# Nanobody recognition of spore-associated protein A

The target was spore-associated protein A from Streptosporangiales, or possibly one domain of it: MRSKRMTAAGAAAVTAASVLTLGAPPANAAGPCGAGYSRIDVYNIGDSFKVGSIELYYNSSNGKNCALTYGTDPGVAGWKQIIMYATDGSTVSVHDDGAYKYYAGPVYLEAKGKCLNLTGGIFSSRSYYRNVKKVHCG

The starting binder was a nanobody, numbered sequentially along its chain: QVQLQESGGGLVQPGGSLRLSCAASGSVSSILNSGWYRQAPGKQRELVAAIFRRDRTYYADSVKGRFTISRDNAKNTVYLQMNSLKPEDTAVYYCTAYSSLDFTEYWGQGTQVTVSS

All structures and changes in binding described here came from prediction, not experiment.

1. The F52M form of the binder was predicted to grip the target less tightly than the starting design. Phe52, in CDR2, had rested against the target's Trp79 and Phe123, whereas the methionine mutant could not be placed on the target reliably. A flat, rigid ring probably suited these aromatic neighbours better than a flexible chain. The substitution was dropped.

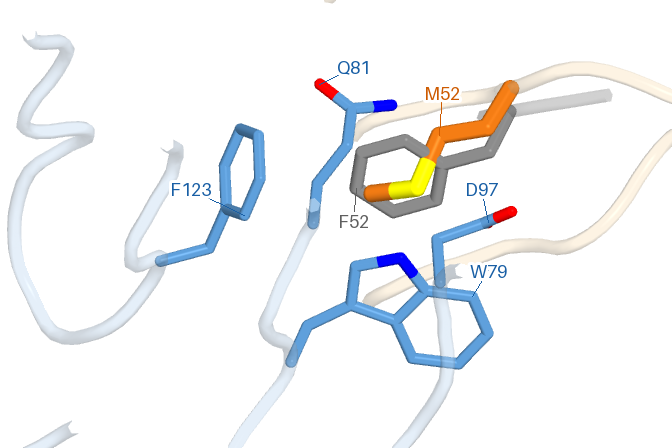
F52M near target Trp79, Gln81, Asp97 and Phe123, with the old side chain in gray, the new one in orange and target residues in blue. Throughout, dashed lines are the polar contacts of just the one model drawn; the text counts only contacts that most of the models share.

2. For N33I, predicted affinity was compromised. Asn33, in CDR1, had been hydrogen-bonded to the target's Gln81 and Tyr129, and no dependable complex emerged with isoleucine. Although similar in size, isoleucine is branched and cannot hydrogen-bond through its side chain, so it may have left these polar groups without a partner. Asparagine was retained.

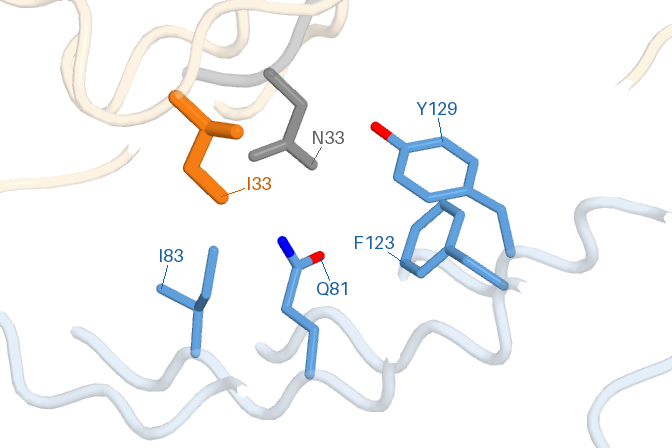
N33I beside target Gln81, Ile83, Phe123 and Tyr129.

3. Modelled binding by the Y98P/F103W mutant trailed that of the starting design. In CDR3, Tyr98 had touched the target's Thr119 and Tyr129 and hydrogen-bonded to Thr119 and Asn131. Binder Phe103 had lain against the target's Tyr85, Asn117, Asn131 and Lys133, with a backbone hydrogen bond to Asn131. The mutant's placement was uncertain. Proline removes the phenol and constrains the backbone, while tryptophan needs more room than phenylalanine, so either could have been responsible. Neither was kept.

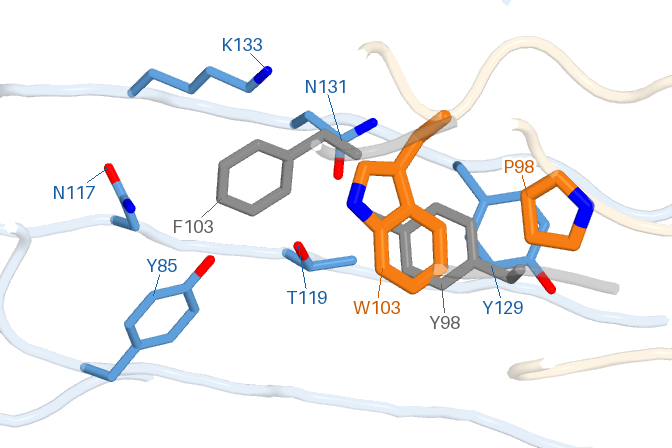
Y98P and F103W among target Tyr85, Asn117, Thr119, Tyr129, Asn131 and Lys133.

4. The L32V/F52L form was expected to hold the target less tightly than the starting design, and its position on the target was unresolved. Leu32, in CDR1, had touched the target's Ile83, which the shorter valine might struggle to reach. Leucine at binder position 52, like methionine before it, offered no ring to the target's Trp79 and Phe123. The two effects could not be separated, and the pair was discarded.

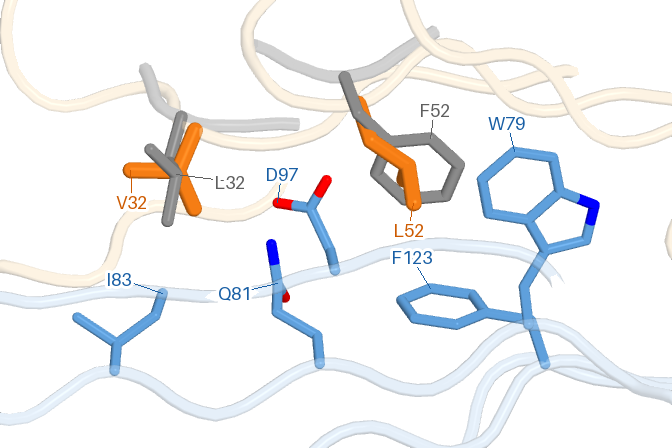
L32V and F52L with target Trp79, Gln81, Ile83, Asp97 and Phe123.

5. With Y58M and Y98Q together, predicted affinity improved. In CDR2, Tyr58 had touched the target's Trp79 and hydrogen-bonded to the backbone of Ser124. Met58 gave up that bond but settled against Trp79, Phe123 and Ser124, perhaps because its pliable nonpolar chain could follow their shape. Binder Gln98 exchanged the tyrosine's contacts for a hydrogen bond to the target's Gln81. Elsewhere, binder Arg53 gained a salt bridge to target Asp97, the backbone of binder Asp102 bonded to target Tyr85, and binder Phe103 reached target Ile83. The binder's Leu32 lost its contact with Ile83, and its Asn33 lost its hydrogen bonds. Neither substitution could be credited alone, and the double mutant became the best design so far.

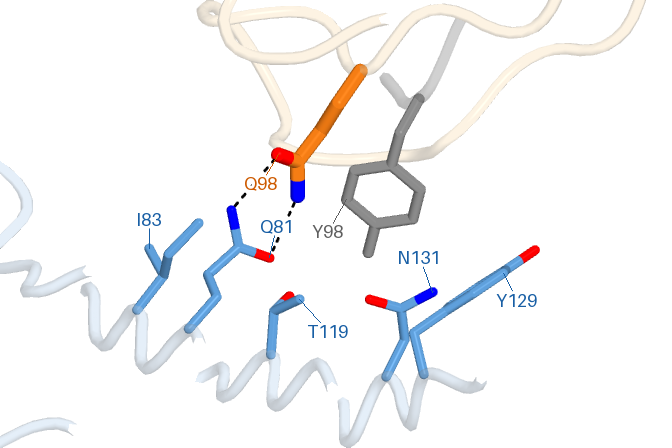
Y98Q near target Gln81, Ile83, Thr119, Tyr129 and Asn131.

6. Computed binding by the E105Q mutant resembled that of the best design so far. Glutamate and glutamine at this CDR3 position both leaned on the target's Tyr129, suggesting that the negative charge mattered little. The binder's framework residues Gln44 and Leu47 gained contacts with target Arg126 and Ser125, respectively, while its Tyr37 lost a hydrogen bond to target Ser127 and its Met58 drew away from target Phe123. Glu105 stayed.

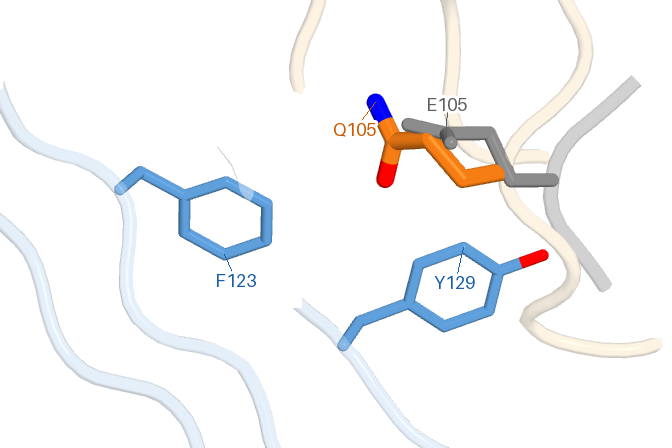
E105Q with target Phe123 and Tyr129.

7. The L101F form was predicted to grip the target more tightly than the best design so far. Neither leucine nor phenylalanine at this CDR3 position touched the target consistently, so direct contact did not explain the gain. The binder's Tyr37 did acquire contact with target Arg126 and a hydrogen bond to the Ser127 backbone, and its Glu105 bonded to Ser127 as well. The ring may have acted indirectly, through the shape of the loop. L101F was carried forward.

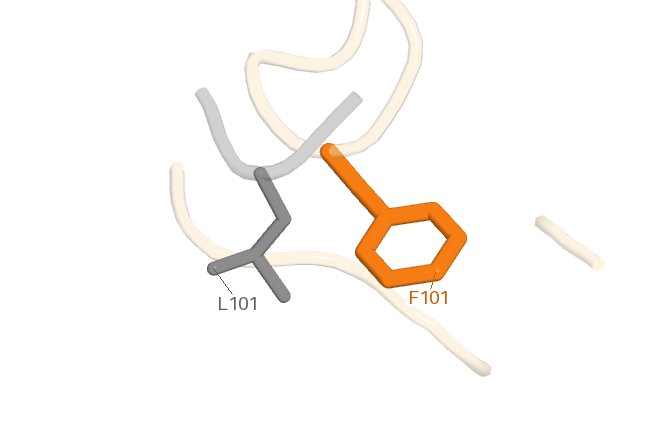
L101F, with no target residue close enough to be drawn.

8. For Q98Y, which restored the original residue, predicted affinity improved. Binder Gln98 had bonded to the target's Gln81 and touched Tyr129, whereas tyrosine lay against Thr119 and Tyr129 and hydrogen-bonded to Asn131. The binder also shifted. Its Asn33 regained the bond to target Gln81, and its Leu47 made a backbone hydrogen bond with target Ser125 and touched Arg126. In exchange, binder Arg53 lost its salt bridge and binder Phe103 left target Ile83 and Tyr85. A broad ring with a polar tip apparently suited this site better than an amide, which hinted that Y58M had driven the gain in mutant 5. Tyr98 was kept.

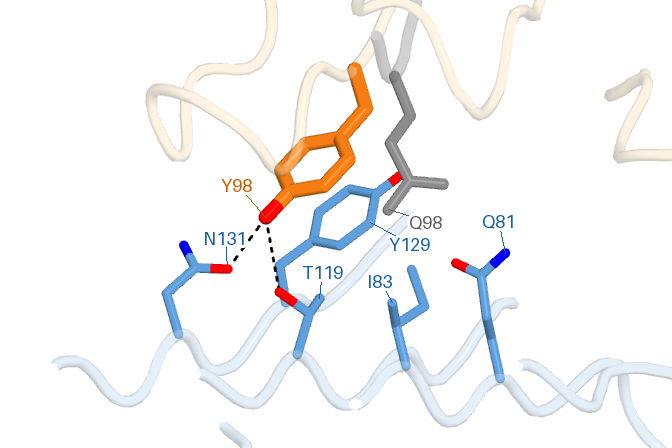
Q98Y among target Gln81, Ile83, Thr119, Tyr129 and Asn131.

9. Modelled binding by the N33G/F52Y mutant fell far behind that of the best design so far, and no trustworthy arrangement of the complex was found. Glycine removed the binder amide that had bonded to the target's Gln81 and Tyr129. Tyrosine preserved the ring facing the target's Trp79 and Phe123 but added a hydroxyl that may have been hard to accommodate. The loss could not be assigned to either substitution, and both were dropped.

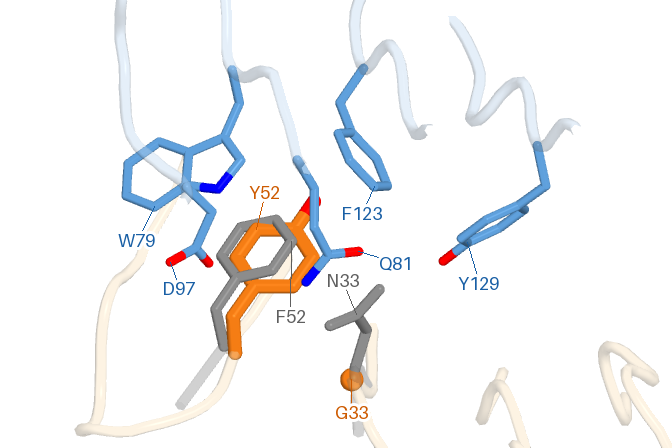
N33G and F52Y, laid onto the earlier design's pose, with target Trp79, Gln81, Asp97, Phe123 and Tyr129.

10. The L32F form was expected to hold the target more tightly than the best design so far. Binder Leu32 had only grazed the target's Ile83 and His95, while phenylalanine made firm contact with both. The larger ring probably filled space that leucine had left open at this part of the strand surface. The backbone of binder Phe103 also regained its hydrogen bond to target Asn131. L32F was carried forward.

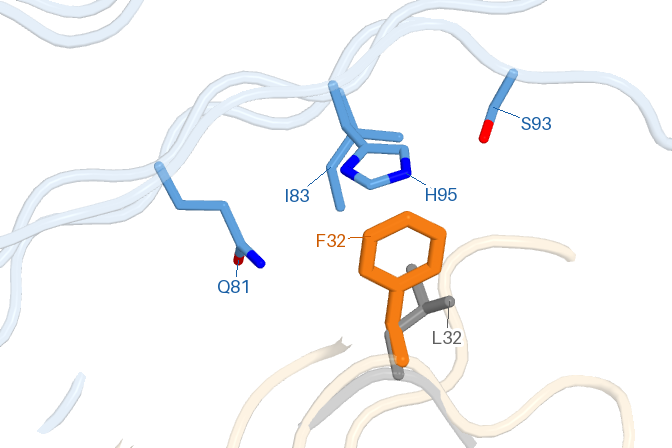
L32F near target Gln81, Ile83, Ser93 and His95.

11. For N33Y, predicted affinity was severely compromised. The hydrogen bonds from binder Asn33 to the target's Gln81 and Tyr129 gave way to a complex that could not be modelled with confidence. Tyrosine can hydrogen-bond, but its hydroxyl lies much farther from the backbone, beyond a bulky ring. Taken with the isoleucine and glycine mutants, this suggested a need for a compact polar side chain. Asn33 remained.

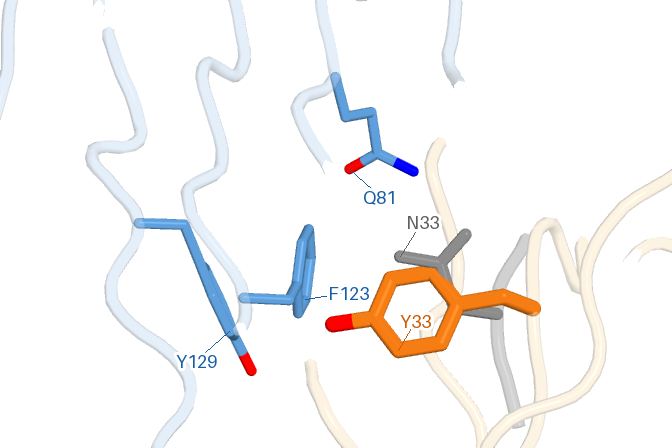
N33Y beside target Gln81, Phe123 and Tyr129.

12. Computed binding by the R56N mutant was comparable to that of the best design so far. Arg56, in CDR2, had touched the target's Trp79 and hydrogen-bonded to the backbone of Asp97. Asparagine also touched Trp79 and bonded to Asp97, although binder Arg53 lost contact with target His95. A neutral hydrogen-bonding group thus appeared sufficient here, but it brought no advantage and was not adopted.

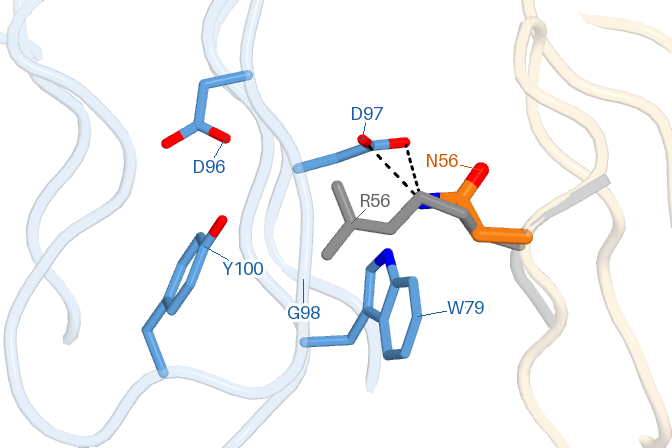
R56N with target Trp79, Asp96, Asp97, Gly98 and Tyr100.

13. The S30G/S100A form was predicted to grip the target more tightly than the best design so far. Position 30, in CDR1, made no lasting contact as either serine or glycine. In CDR3, Ala100 preserved the serine's backbone hydrogen bond to the target's Tyr85 and added contact with Ile83, a natural partner for a methyl group. Binder Phe52 gained contact with target Gln81, while binder Leu47 lost contact with target Phe123. Alanine offered the more visible explanation, but glycine could have helped by altering its loop. Both were kept.

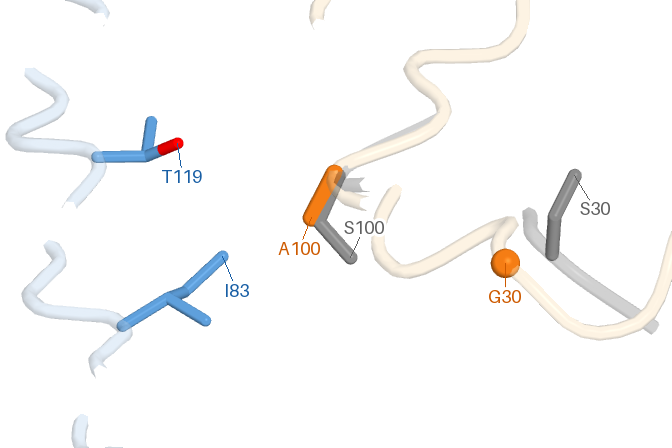
S30G and S100A, with target Ile83 and Thr119.

14. For T57N, predicted affinity was essentially unaltered. Threonine and asparagine at this CDR2 position each merely brushed the target's Trp79. Exchanging small polar residues at the margin of the interface evidently mattered little, and Thr57 was retained.

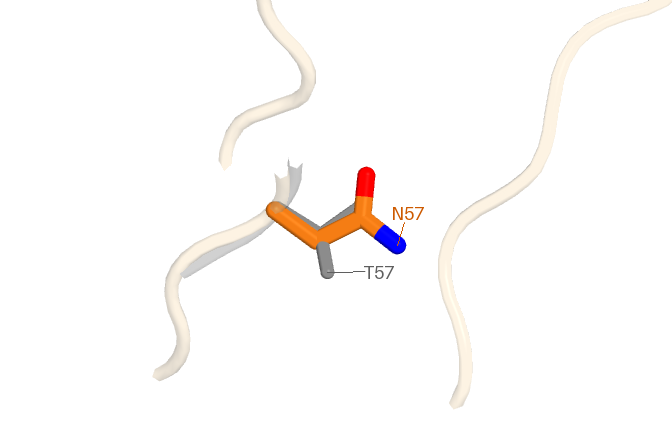
T57N, with no target residue near enough to appear.

15. Modelled binding by the M58R mutant trailed that of the best design so far. Binder Met58 had rested against the target's Trp79 and Phe123. Arginine maintained those contacts, reached Ser124 and hydrogen-bonded to the backbones of Phe123 and Ser124, although binder Leu47 lost contact with target Arg126. The contacts alone did not explain the decline. Possibly the new bonds failed to repay the cost of stripping water from a charged group beside aromatic rings. Met58 stayed.

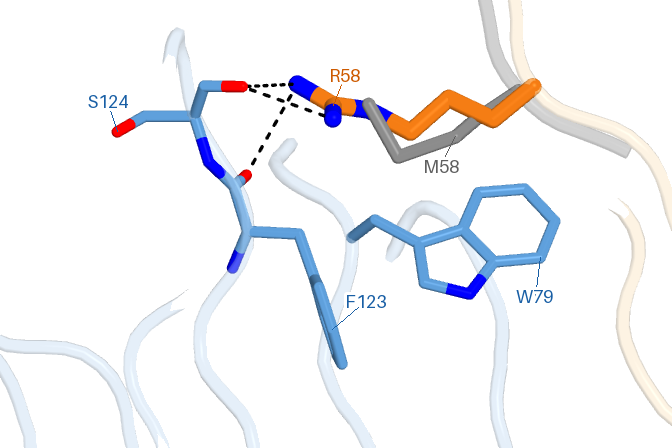
M58R against target Trp79, Phe123 and Ser124.

16. The Y98S form was expected to hold the target far less tightly than the best design so far, and it had no well-defined position on the target. Binder Tyr98 had lain against the target's Thr119 and Tyr129 while bonding to Thr119 and Asn131. Serine retained a hydroxyl but presumably lacked both the reach and the surface to use this site, where the longer glutamine had still found partners. The substitution was discarded.

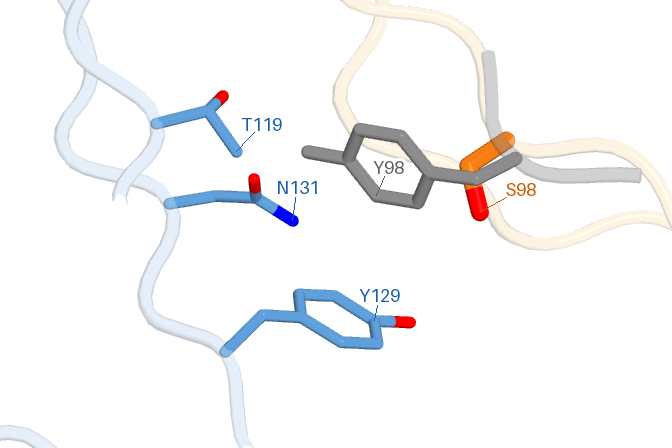
Y98S near target Thr119, Tyr129 and Asn131.

17. For R53I, predicted affinity was about unchanged. Arginine and isoleucine at this CDR2 position both lay against the target's His95, suggesting that this contact needed hydrocarbon surface more than charge. Binder Phe52 lost contact with target Gln81, and binder Arg56 lost a salt bridge to target Asp97, at no evident net cost. Arg53 was retained.

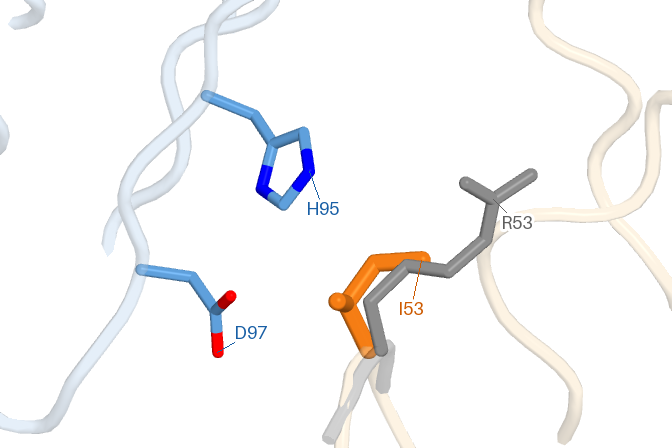
R53I with target His95 and Asp97.

The best design overall was mutant 13, which carried S30G, L32F, Y58M, S100A and L101F. It was predicted to bind far better than the starting nanobody, through a confidently modelled interface in which binder Phe101 now touched target Tyr85.

Its sequence was: QVQLQESGGGLVQPGGSLRLSCAASGSVSGIFNSGWYRQAPGKQRELVAAIFRRDRTMYADSVKGRFTISRDNAKNTVYLQMNSLKPEDTAVYYCTAYSAFDFTEYWGQGTQVTVSS

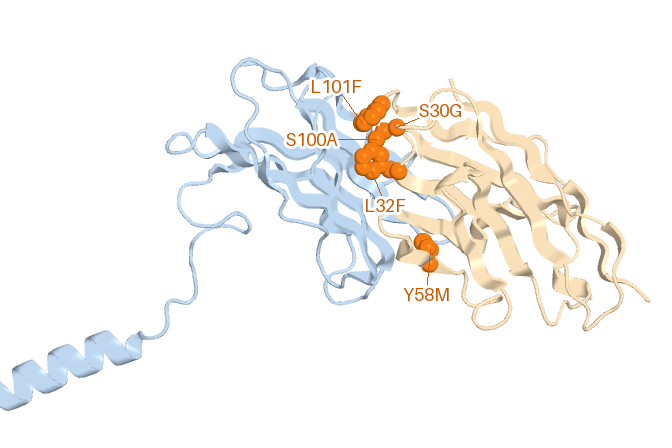
The final complex, with the target in pale blue, the binder in pale orange and the side chains that differ from the start as orange spheres.

The predictions favored a binder that covered the target's exposed strands with nonpolar side chains and a few well-placed polar groups. The target's Trp79 and Phe123 were best met by phenylalanine at binder position 52 and, probably, a neutral, flexible methionine at 58. Its Ile83 and His95 favored phenylalanine at 32, with alanine at 100 a plausible further partner for Ile83. Its Gln81 and Tyr129 called for the compact amide of binder Asn33, and its Thr119, Tyr129 and Asn131 for the ring and hydroxyl of binder Tyr98. Phenylalanine was also favored at binder position 101. Binder Phe103 covered target Asn117, Asn131 and Lys133, and the framework's Tyr37 and Leu47 held target Ser125 to Ser127, although none of these binder residues was varied alone.

Binder positions 53, 56, 57 and 105 tolerated the substitutions tried, and their charges, where present, seemed dispensable. The predictions argued against removing the ring at 52, putting a nonpolar or bulky residue at 33, shortening the side chain at 98, or introducing arginine at 58, even though it offered additional hydrogen bonds.